# Nanobody design against the anti-sigma F factor antagonist

Target, anti-sigma F factor antagonist: MKIEFQKKSSALIVKIQGEIDHHCAAIIREKIEKEYQKSDTKNLVFDFEFVTFMDSSGIGMVIGRYKNVLAYGGKTAVVNANEKVSKIFQMAGMQKIIPQYQSVAEALQQMGGVKNAV

Starting nanobody, numbered sequentially along the chain: QVQLQESGGGLVQPGGSLTLSCAASGYTGDLFSMGWFRQAPGKENEGVAAILTFTDITTYADSVKGRFTISRDNAKDTVYLRMNSLKPEDTAIYYCASNVFLGDLTVNLAYWGQGTQVTVSS

Predicted structure:
């Protein structure tokens, strides 16, 4: 499992590679908590393009980050989830509180990636 | 780590009622569901009821629909299972679990309580 961070448009983008299971969910949570505090960002985007497996521990981790971000007035989104991961999200009812998008760019646009038009 | 404590089990006559409770403590930041499973002697573990903590959407096993009600106390991370019209076949150890799905446990690595015995007998 690998985790990478990028700051863009007041969002912290979290790219995770591999499996998100019981053994790594807490580690991922701690790393995101530290980076979110450091980056002084408001929003959070999970990029799951290279996530091959997720169990309920992974869903719990995502929910915990959503609650944390919401407490600071921020939004959370998921992008690039495969069909298996997307199904688990639907089973947990997460689509009602955490939207899924087809790309990081789309997520940023929807979350207030500000365009200075007009 | 979340910790789960069940209570409310006991002996009850057929047709009677019982309410189980489950309190979550410790780290609860990752909770998205709570639910009840049961295991009767010599039988496989069976999902009974679950509730999603953000939407209050509930799911029930067909065997308990109309008799059992799951509910949640939003302030205390506590879930209740109200069991009415109890039958001898409801006799089992009832386990509280966090972050579970009733129908598909293959992706679940949830935290479980110690269990509480429910016995429905004359």
């Amino acid at each position: 499992m690998k985790i990478e961070f990028q700051k863009k448009s007041s969002a912290l983008i979290v790219k995770i590679q591999g499996e998100i299971d019981h053994h790594c969910a807490a580690i991922i949570r701690e790393k995101i908590e530290k980076e979110y505090q450091k980056s002084d960002t408001k929003n959070l985007v999970f990029d799951f393009e290279f996530v091959t497996f997720m169990d309920s521990s992974g869903i719990g981790m995502v929910i915990g980050r959503y609650k944390n971000v919401l407490a600071y007035g921020g939004k959370t989104a998921v992008v690039n989830a495969n069909e298996k991961v997307s199904k688990i999200f639907q089973m947990a009812g997460m689509q009602k509180i955490i939207p899924q998008y087809q790309s990081v760019a789309e997520a940023l646009q929807q979350m207030g990636g500000v365009k200075n038009a007009v | 780590q979340v910790q789960l404590q069940e209570s409310g089990g006991g002996l009850v006559q057929p047709g009677g009622s019982l309410t189980l409770s489950c309190a979550a403590s410790g780290y609860t930041g990752d909770l998205f569901s709570m639910g009840w499973f049961r295991q009767a002697p010599g039988k496989e573990n069976e999902g009974v009821a679950a509730i999603l903590t953000f939407t209050d959407i509930t799911t029930y096993a067909d065997s308990v629909k109309g008799r059992f009600t799951i509910s949640r106390d939003n302030a205390k991370d506590t879930v209740y299972l109200r069991m009415n019209s109890l039958k001898p076949e409801d006799t089992a150890i009832y386990y509280c679990a966090s972050n579970v799905f009733l129908g598909d446990l293959t992706v679940n690595l949830a935290y479980w309580g110690q269990g509480t015995q429910v016995t429905v007998s004359s």

All structures and binding outcomes here come from computation, not experiment.

## Candidate 1

Following p.Tyr27Phe/p.Asp30Asn/p.Phe32Trp/p.Leu52Val, the target is predicted to be bound less well than by the starting design. In that design's CDR1, Tyr27 hydrogen-bonds to target Arg65, Asp30 forms a salt bridge with target Arg29, and Phe32 rests against target Ser56, Ile59, Gly60, Ile63 and Ala92. In CDR2, Leu52 also meets target Ala92. The changes remove a hydroxyl and a charge and resize two hydrophobic groups. No reliable pose emerges, and the start remains the working design.

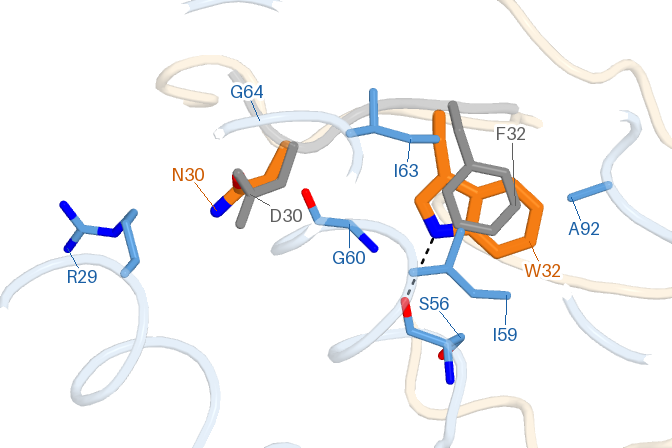
Binder changes p.Phe32Trp/p.Asp30Asn near target Arg29, Ile59 and Ile63, with old side chains gray, new ones orange and target residues blue. These views use one predicted model apiece and draw its polar contacts as dashes; only those that persist from model to model count as bonds in the text.

## Candidate 2

Swapping in p.Tyr27Val/p.Gly29Val/p.Phe32Leu/p.Asn108Tyr is expected to leave a much weaker binder. CDR1 loses two aromatic rings and gains a branched side chain at Gly29, whose backbone bonds to target Lys67. The binder's Asn108 has no steady contact to lose. Reduced packing is a plausible cause, but the new pose is too uncertain to tell.

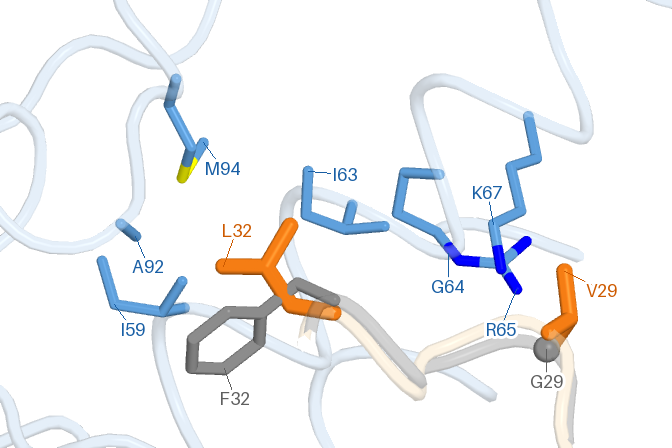
Binder changes p.Phe32Leu/p.Gly29Val, overlaid on the earlier pose, near target Ile59, Ile63 and Lys67.

## Candidate 3

The short prediction for p.Asp30Pro/p.Leu52Phe/p.Val107Glu: much worse binding. Proline cannot form the binder's salt bridge to target Arg29, and phenylalanine adds bulk beside target Ala92. Glutamate puts a charge at a CDR3 position with no regular target contact. The complex is not modelled convincingly, so these effects cannot be separated.

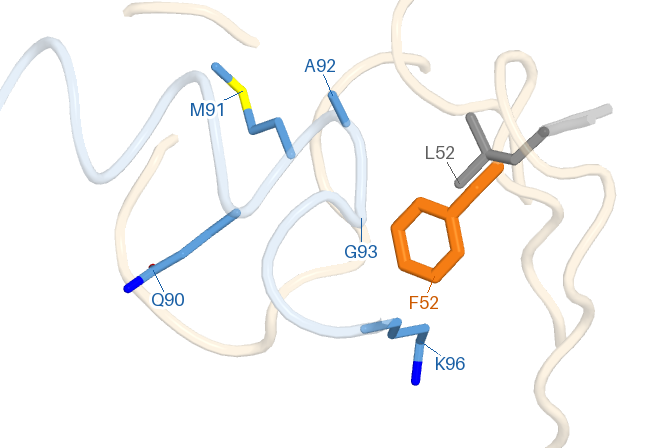
Binder change p.Leu52Phe near target Met91, Ala92 and Lys96.

## Candidate 4

Put simply, p.Tyr27Pro/p.Leu31Met/p.Phe32Asn is predicted to make the binder stick far less tightly. The binder's Leu31 bonds to target Lys67 through its backbone, which methionine could also do. Losing the Tyr27 ring and offering polar asparagine to target Ile59 and Ile63 seem likelier causes, though no dependable pose confirms this.

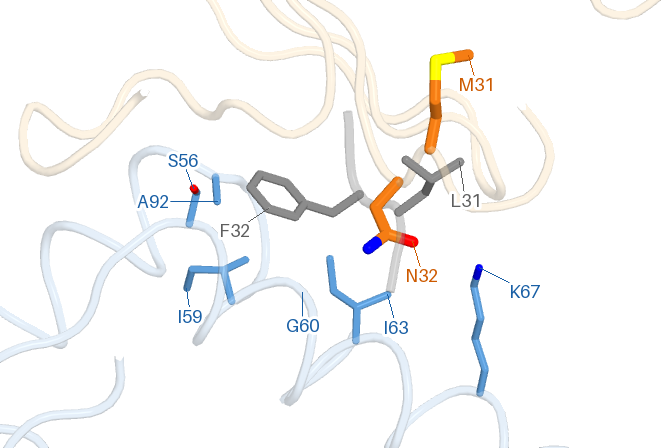
Binder changes p.Phe32Asn/p.Leu31Met near target Ile59, Ile63 and Lys67.

## Candidate 5

Binding-wise, the p.Gly29Tyr/p.Phe32Tyr/p.Phe101Val/p.Leu109His variant is predicted to be impaired. In the working design's CDR3, Phe101 lies against target Met91 and Ala92, and Leu109 against target His22 and Asp55. The changes shrink the first, make the second polar, and add a ring and hydroxyls to CDR1. The resulting placement is too uncertain to show which matters.

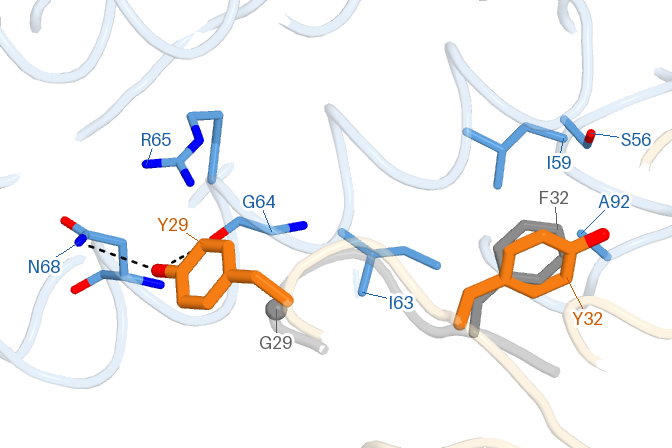
Binder changes p.Phe32Tyr/p.Gly29Tyr near target Ile59, Ile63 and Asn68.

## Candidate 6

The p.Tyr111Phe mutant should, by prediction, bind about as avidly as the working design. Neither ring at this CDR3 position touches the target consistently, suggesting that the hydroxyl is dispensable. Elsewhere, the binder's Gly29 loses its bond to target Lys67, and Phe32 its contact with target Ala92, without evident cost. The change is not kept.

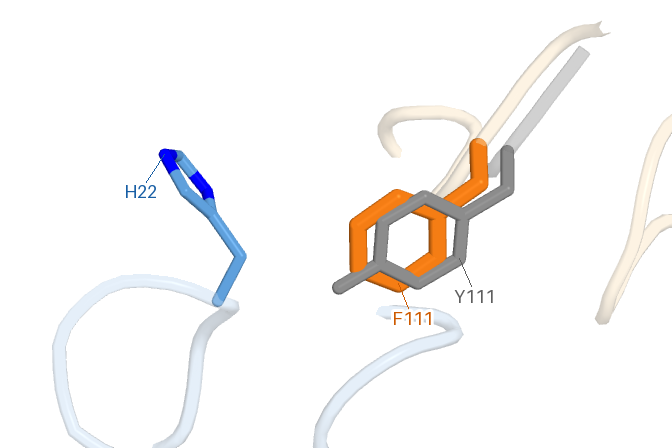
Binder change p.Tyr111Phe with target His22.

## Candidate 7

Following p.Tyr27Trp/p.Asp30Thr/p.Leu109Gln, the target is expected to be bound far less well. The binder gives up the hydroxyl that bonds to target Arg65, the charge that pairs with target Arg29, and a hydrophobic side chain beside target His22. Any of these could contribute, since no trustworthy pose is found.

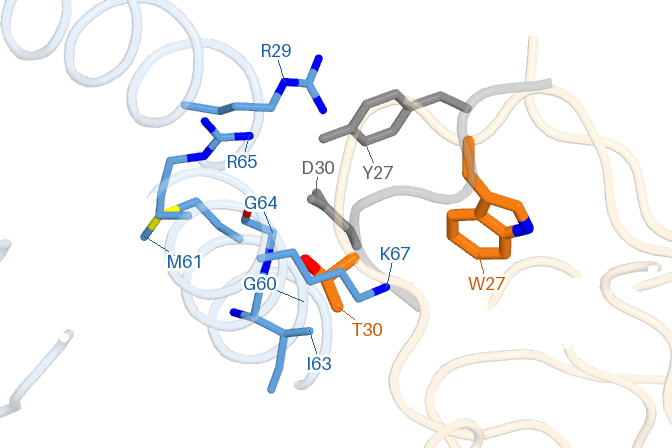
Binder changes p.Asp30Thr/p.Tyr27Trp, overlaid on the earlier pose, near target Arg29, Gly60 and Arg65.

## Candidate 8

Swapping in p.Gly29Pro/p.Phe54Ile/p.Phe101Met is predicted to leave a much stronger binder. Pro29 preserves the binder's backbone bond to target Lys67. In CDR2, Ile54 keeps the old ring's contacts with target Tyr66, Lys67 and Ile97, but not Ile63. Flexible Met101 retains target Met91 and Ala92 and also reaches target Ser56 and Ile88.

The binder's Phe32 and Leu52 now meet target Met94, and Leu52 also meets target Ile97, although Phe32 leaves target Gly60 and Asn99 loses its bond to target Ser56. Aliphatic side chains may let the loops settle better onto this hydrophobic surface, but no single change can be credited. All three enter the working design.

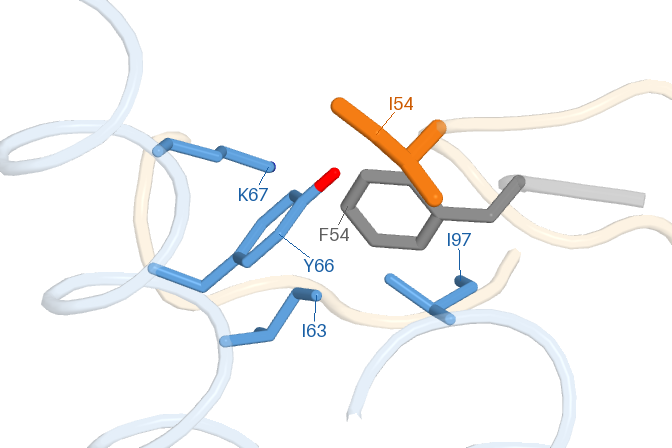
Binder change p.Phe54Ile near target Ile63, Tyr66, Lys67 and Ile97.

## Candidate 9

The short prediction for p.Pro29Asn/p.Asp30Gly/p.Asn108Val: much worse binding. The binder's backbone bond from position 29 to target Lys67 disappears, as does the Asp30 salt bridge. Asn108, which in the working design now hydrogen-bonds to target Ser56, gives way to a side chain that cannot. All three replacements only graze the target, and CDR2 loses contact with target Ile97, suggesting that polar anchors help seat the whole interface.

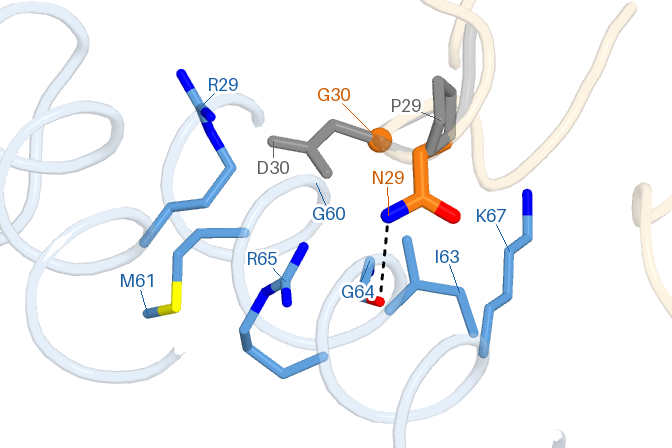
Binder changes p.Pro29Asn/p.Asp30Gly near target Arg29, Gly60 and Lys67.

## Candidate 10

Put simply, p.Thr28Gln/p.Thr53Trp/p.Met101Tyr/p.Leu102Gln is expected to make the binder stick far less tightly. In the working design, Thr28 only brushes target Lys67, Thr53 hydrogen-bonds to it, and Leu102 pairs backbone to backbone with target Met91. Large rings at binder positions 53 and 101 may crowd these sites, but the model offers no credible pose.

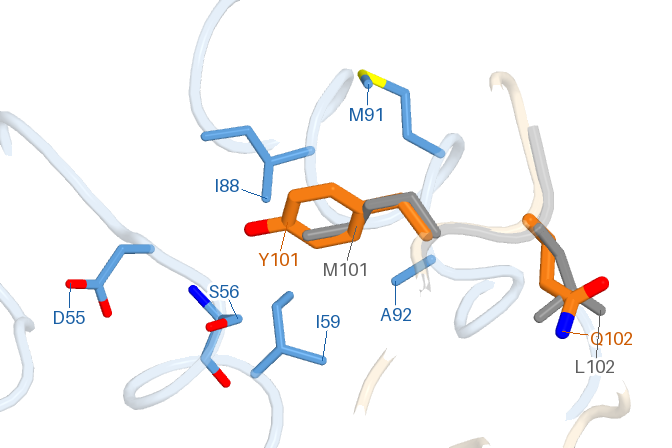
Binder changes p.Met101Tyr/p.Leu102Gln near target Ser56, Ile88 and Met91.

## Candidate 11

Binding-wise, the p.Thr28Ser/p.Ile54Val/p.Asn108Gln/p.Leu109Pro variant is predicted to be severely impaired. The binder's shorter Val54 touches target Ile63 but no longer Ile97, while Ser28, Gln108 and Pro109 make no lasting contacts. Both Asn108 and the Leu109 backbone bond to target Ser56 in the working design, and proline's lack of an amide hydrogen may help explain the loss. CDR1 also loses two backbone bonds to target Lys67.

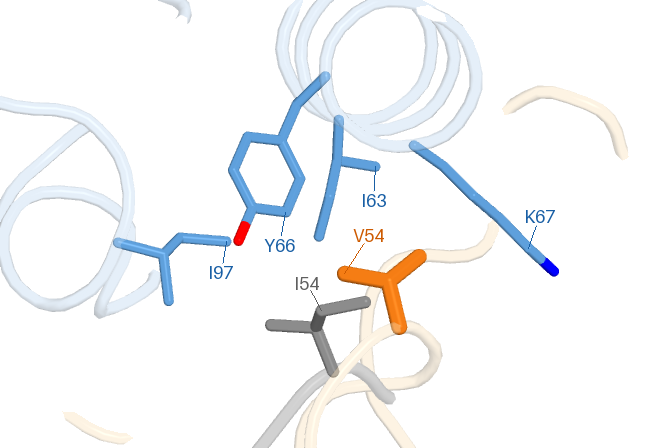
Binder change p.Ile54Val near target Ile63, Tyr66, Lys67 and Ile97.

## Candidate 12

The p.Asp30Arg/p.Asn108Val/p.Leu109Ala mutant is expected to bind far less avidly than the working design. Arginine reverses the binder's charge beside target Arg29, inviting repulsion. Valine removes the amide that bonds to target Ser56, and alanine offers little to target His22. With no reliable pose, these explanations remain inferences.

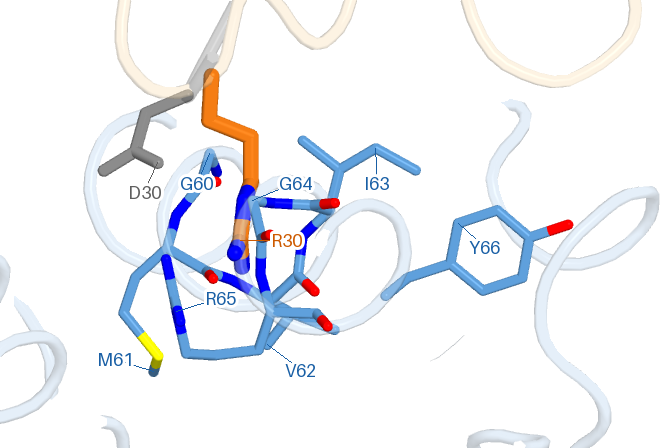
Binder change p.Asp30Arg, overlaid on the earlier pose, near target Gly60, Gly64 and Arg65.

## Candidate 13

Following p.Asp30Ser/p.Met101Phe/p.Asp104Ser/p.Leu109Ala, the target is predicted to be bound far less well. The binder loses its CDR1 salt-bridging charge and regains the ring that earlier failed to reach target Ile88. Its side chains against target Met91 (Asp104) and His22 (Leu109) both shrink. The complex is poorly defined, leaving the cause open.

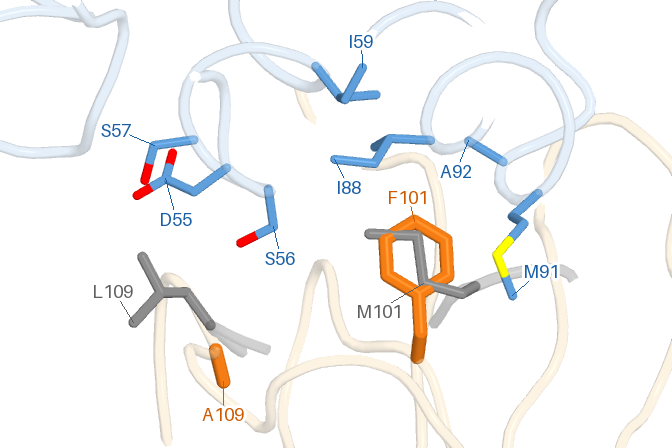
Binder changes p.Met101Phe/p.Leu109Ala near target Asp55, Ile88 and Met91.

## Candidate 14

Swapping in p.Pro29Gly/p.Gly103Ala/p.Asp104Asn/p.Asn108Glu is expected to leave a stronger binder. Restored Gly29 keeps the backbone bond to target Lys67, so proline is not needed for it. Ala103 retains its backbone bond to target Met91 and adds packing there, while Asn104 makes lighter contact than aspartate does.

The binder's Glu108 keeps one hydrogen bond, to the backbone of target Ser56, and lies against target Asp55 despite their like charges. Asp30 gains a salt bridge with target Arg65. That bridge and the added methyl group may explain the gain. All four changes join the working design.

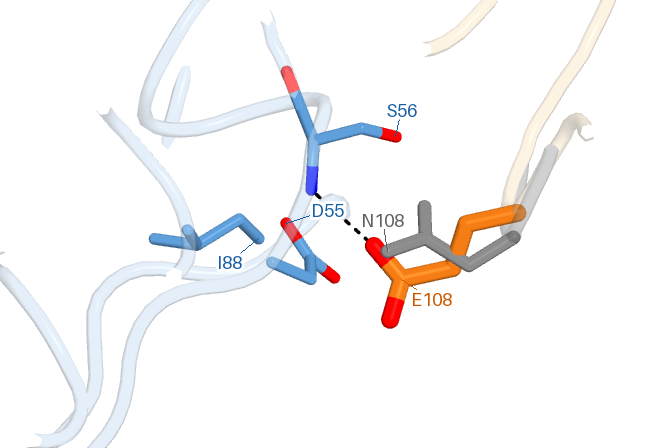
Binder change p.Asn108Glu near target Asp55, Ser56 and Ile88.

## Candidate 15

The short prediction for p.Phe32Tyr/p.Ile54Leu/p.Leu102His/p.Ala103Leu: much worse binding. The binder gains a hydroxyl facing target Ile59, Ile63 and Met94, and different branching beside target Tyr66 and Ile97. Both CDR3 residues that bond to the backbone of target Met91 also change. A buried hydroxyl or crowding could be responsible, but the pose is unresolved.

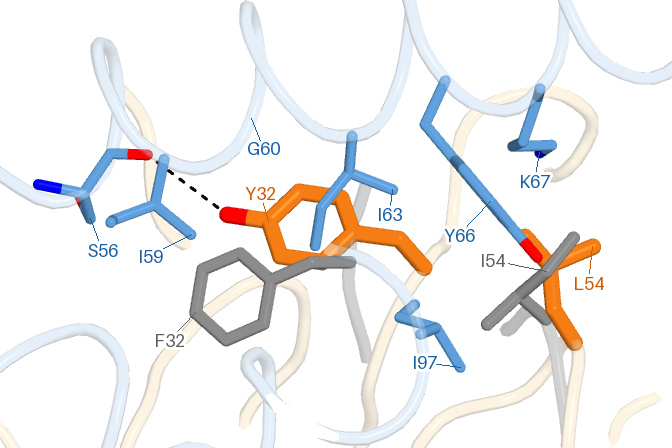
Binder changes p.Phe32Tyr/p.Ile54Leu near target Ile59, Ile63, Tyr66 and Ile97.

## Candidate 16

Put simply, p.Gly29His is predicted to make the binder stick more tightly. Glycine offers only a backbone bond to target Lys67. Histidine keeps it, lies against target Gly64 and Lys67, and hydrogen-bonds to target Asn68 and the Gly64 backbone. A compact ring with two nitrogens appears to suit this polar stretch of helix, outweighing the lost bond between binder Tyr27 and target Arg65. This isolated change enters the working design.

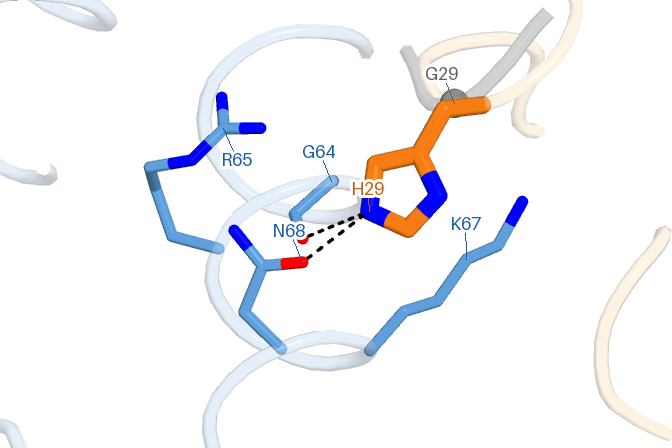
Binder change p.Gly29His near target Gly64, Arg65, Lys67 and Asn68.

## Candidate 17

Binding-wise, the p.Phe32Ile variant is predicted to be impaired. Isoleucine keeps target Ser56, Ile59 and Met94 and adds Gly60, but loses Ile63 and Ala92. The binder's Leu31 also loses its bond to target Lys67, and Met101 its contact with target Ile88. Hydrophobicity alone seems insufficient here: the phenyl ring probably spans the site better.

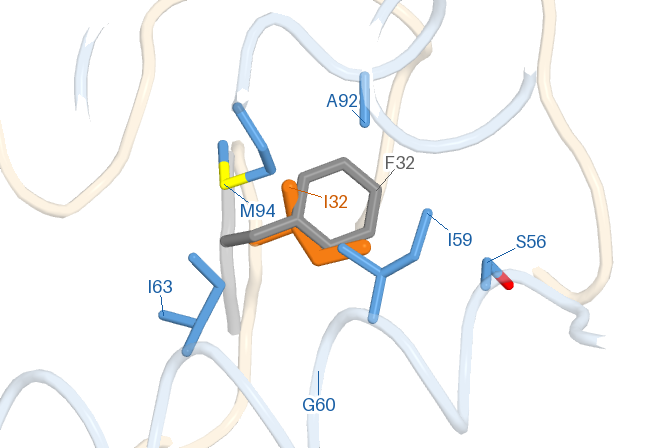
Binder change p.Phe32Ile near target Ile59, Ile63, Ala92 and Met94.

## Candidate 18

The p.Tyr27His/p.Thr28Val/p.Leu31Phe/p.Thr55Ile mutant should, by prediction, bind about as avidly as the working design. His27 gives up tyrosine's packing against target Arg29, and Val28 loses a faint contact with target Lys67. Phe31 keeps the backbone bond to target Lys67, and Ile55 rests more fully on target Ile97. Small gains and losses may cancel, and the changes are not kept.

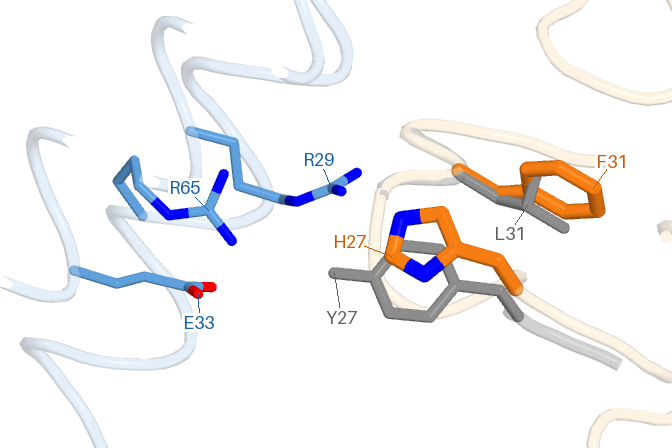
Binder changes p.Leu31Phe/p.Tyr27His near target Arg29, Glu33 and Arg65.

## The final design

The best design is candidate 16, carrying p.Gly29His/p.Phe54Ile/p.Gly103Ala/p.Asp104Asn/p.Asn108Glu together with p.Phe101Met. Its interface is confidently modelled, and it is predicted to bind far better than the start.

Final sequence: QVQLQESGGGLVQPGGSLTLSCAASGYTHDLFSMGWFRQAPGKENEGVAAILTITDITTYADSVKGRFTISRDNAKDTVYLRMNSLKPEDTAIYYCASNVMLANLTVELAYWGQGTQVTVSS

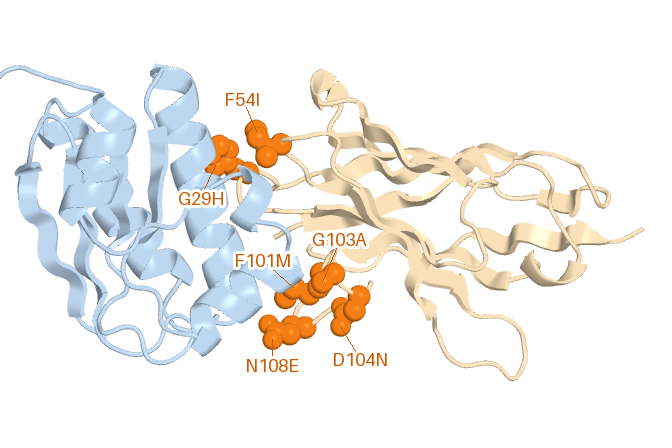
The final complex, with the target pale blue, the binder pale orange and side chains that differ from the start as orange spheres.

## What this target wants from a binder

The predictions favor a closely fitted hydrophobic center. Binder Phe32 covers target Ile59, Ile63, Ala92 and Met94, Met101 reaches target Ile88 and Met91, and Leu52 and Ile54 meet target Ile97. Around this center they favor polar anchors: binder His29 toward target Gly64 and Asn68, Asp30 toward a target arginine, Thr53 toward target Lys67, and a hydrogen-bonding side chain at 108 toward target Ser56. Backbone bonds from CDR1 to target Lys67, and from binder positions 102 and 103 to target Met91, complete the interface.

The predictions argue against replacing binder Phe32, removing the charge of Asp30, or making Leu109 smaller or polar. Among these preferences, only histidine over glycine at 29 and phenylalanine over isoleucine at 32 are tested in isolation; the rest are inferred from combined changes and modelled contacts.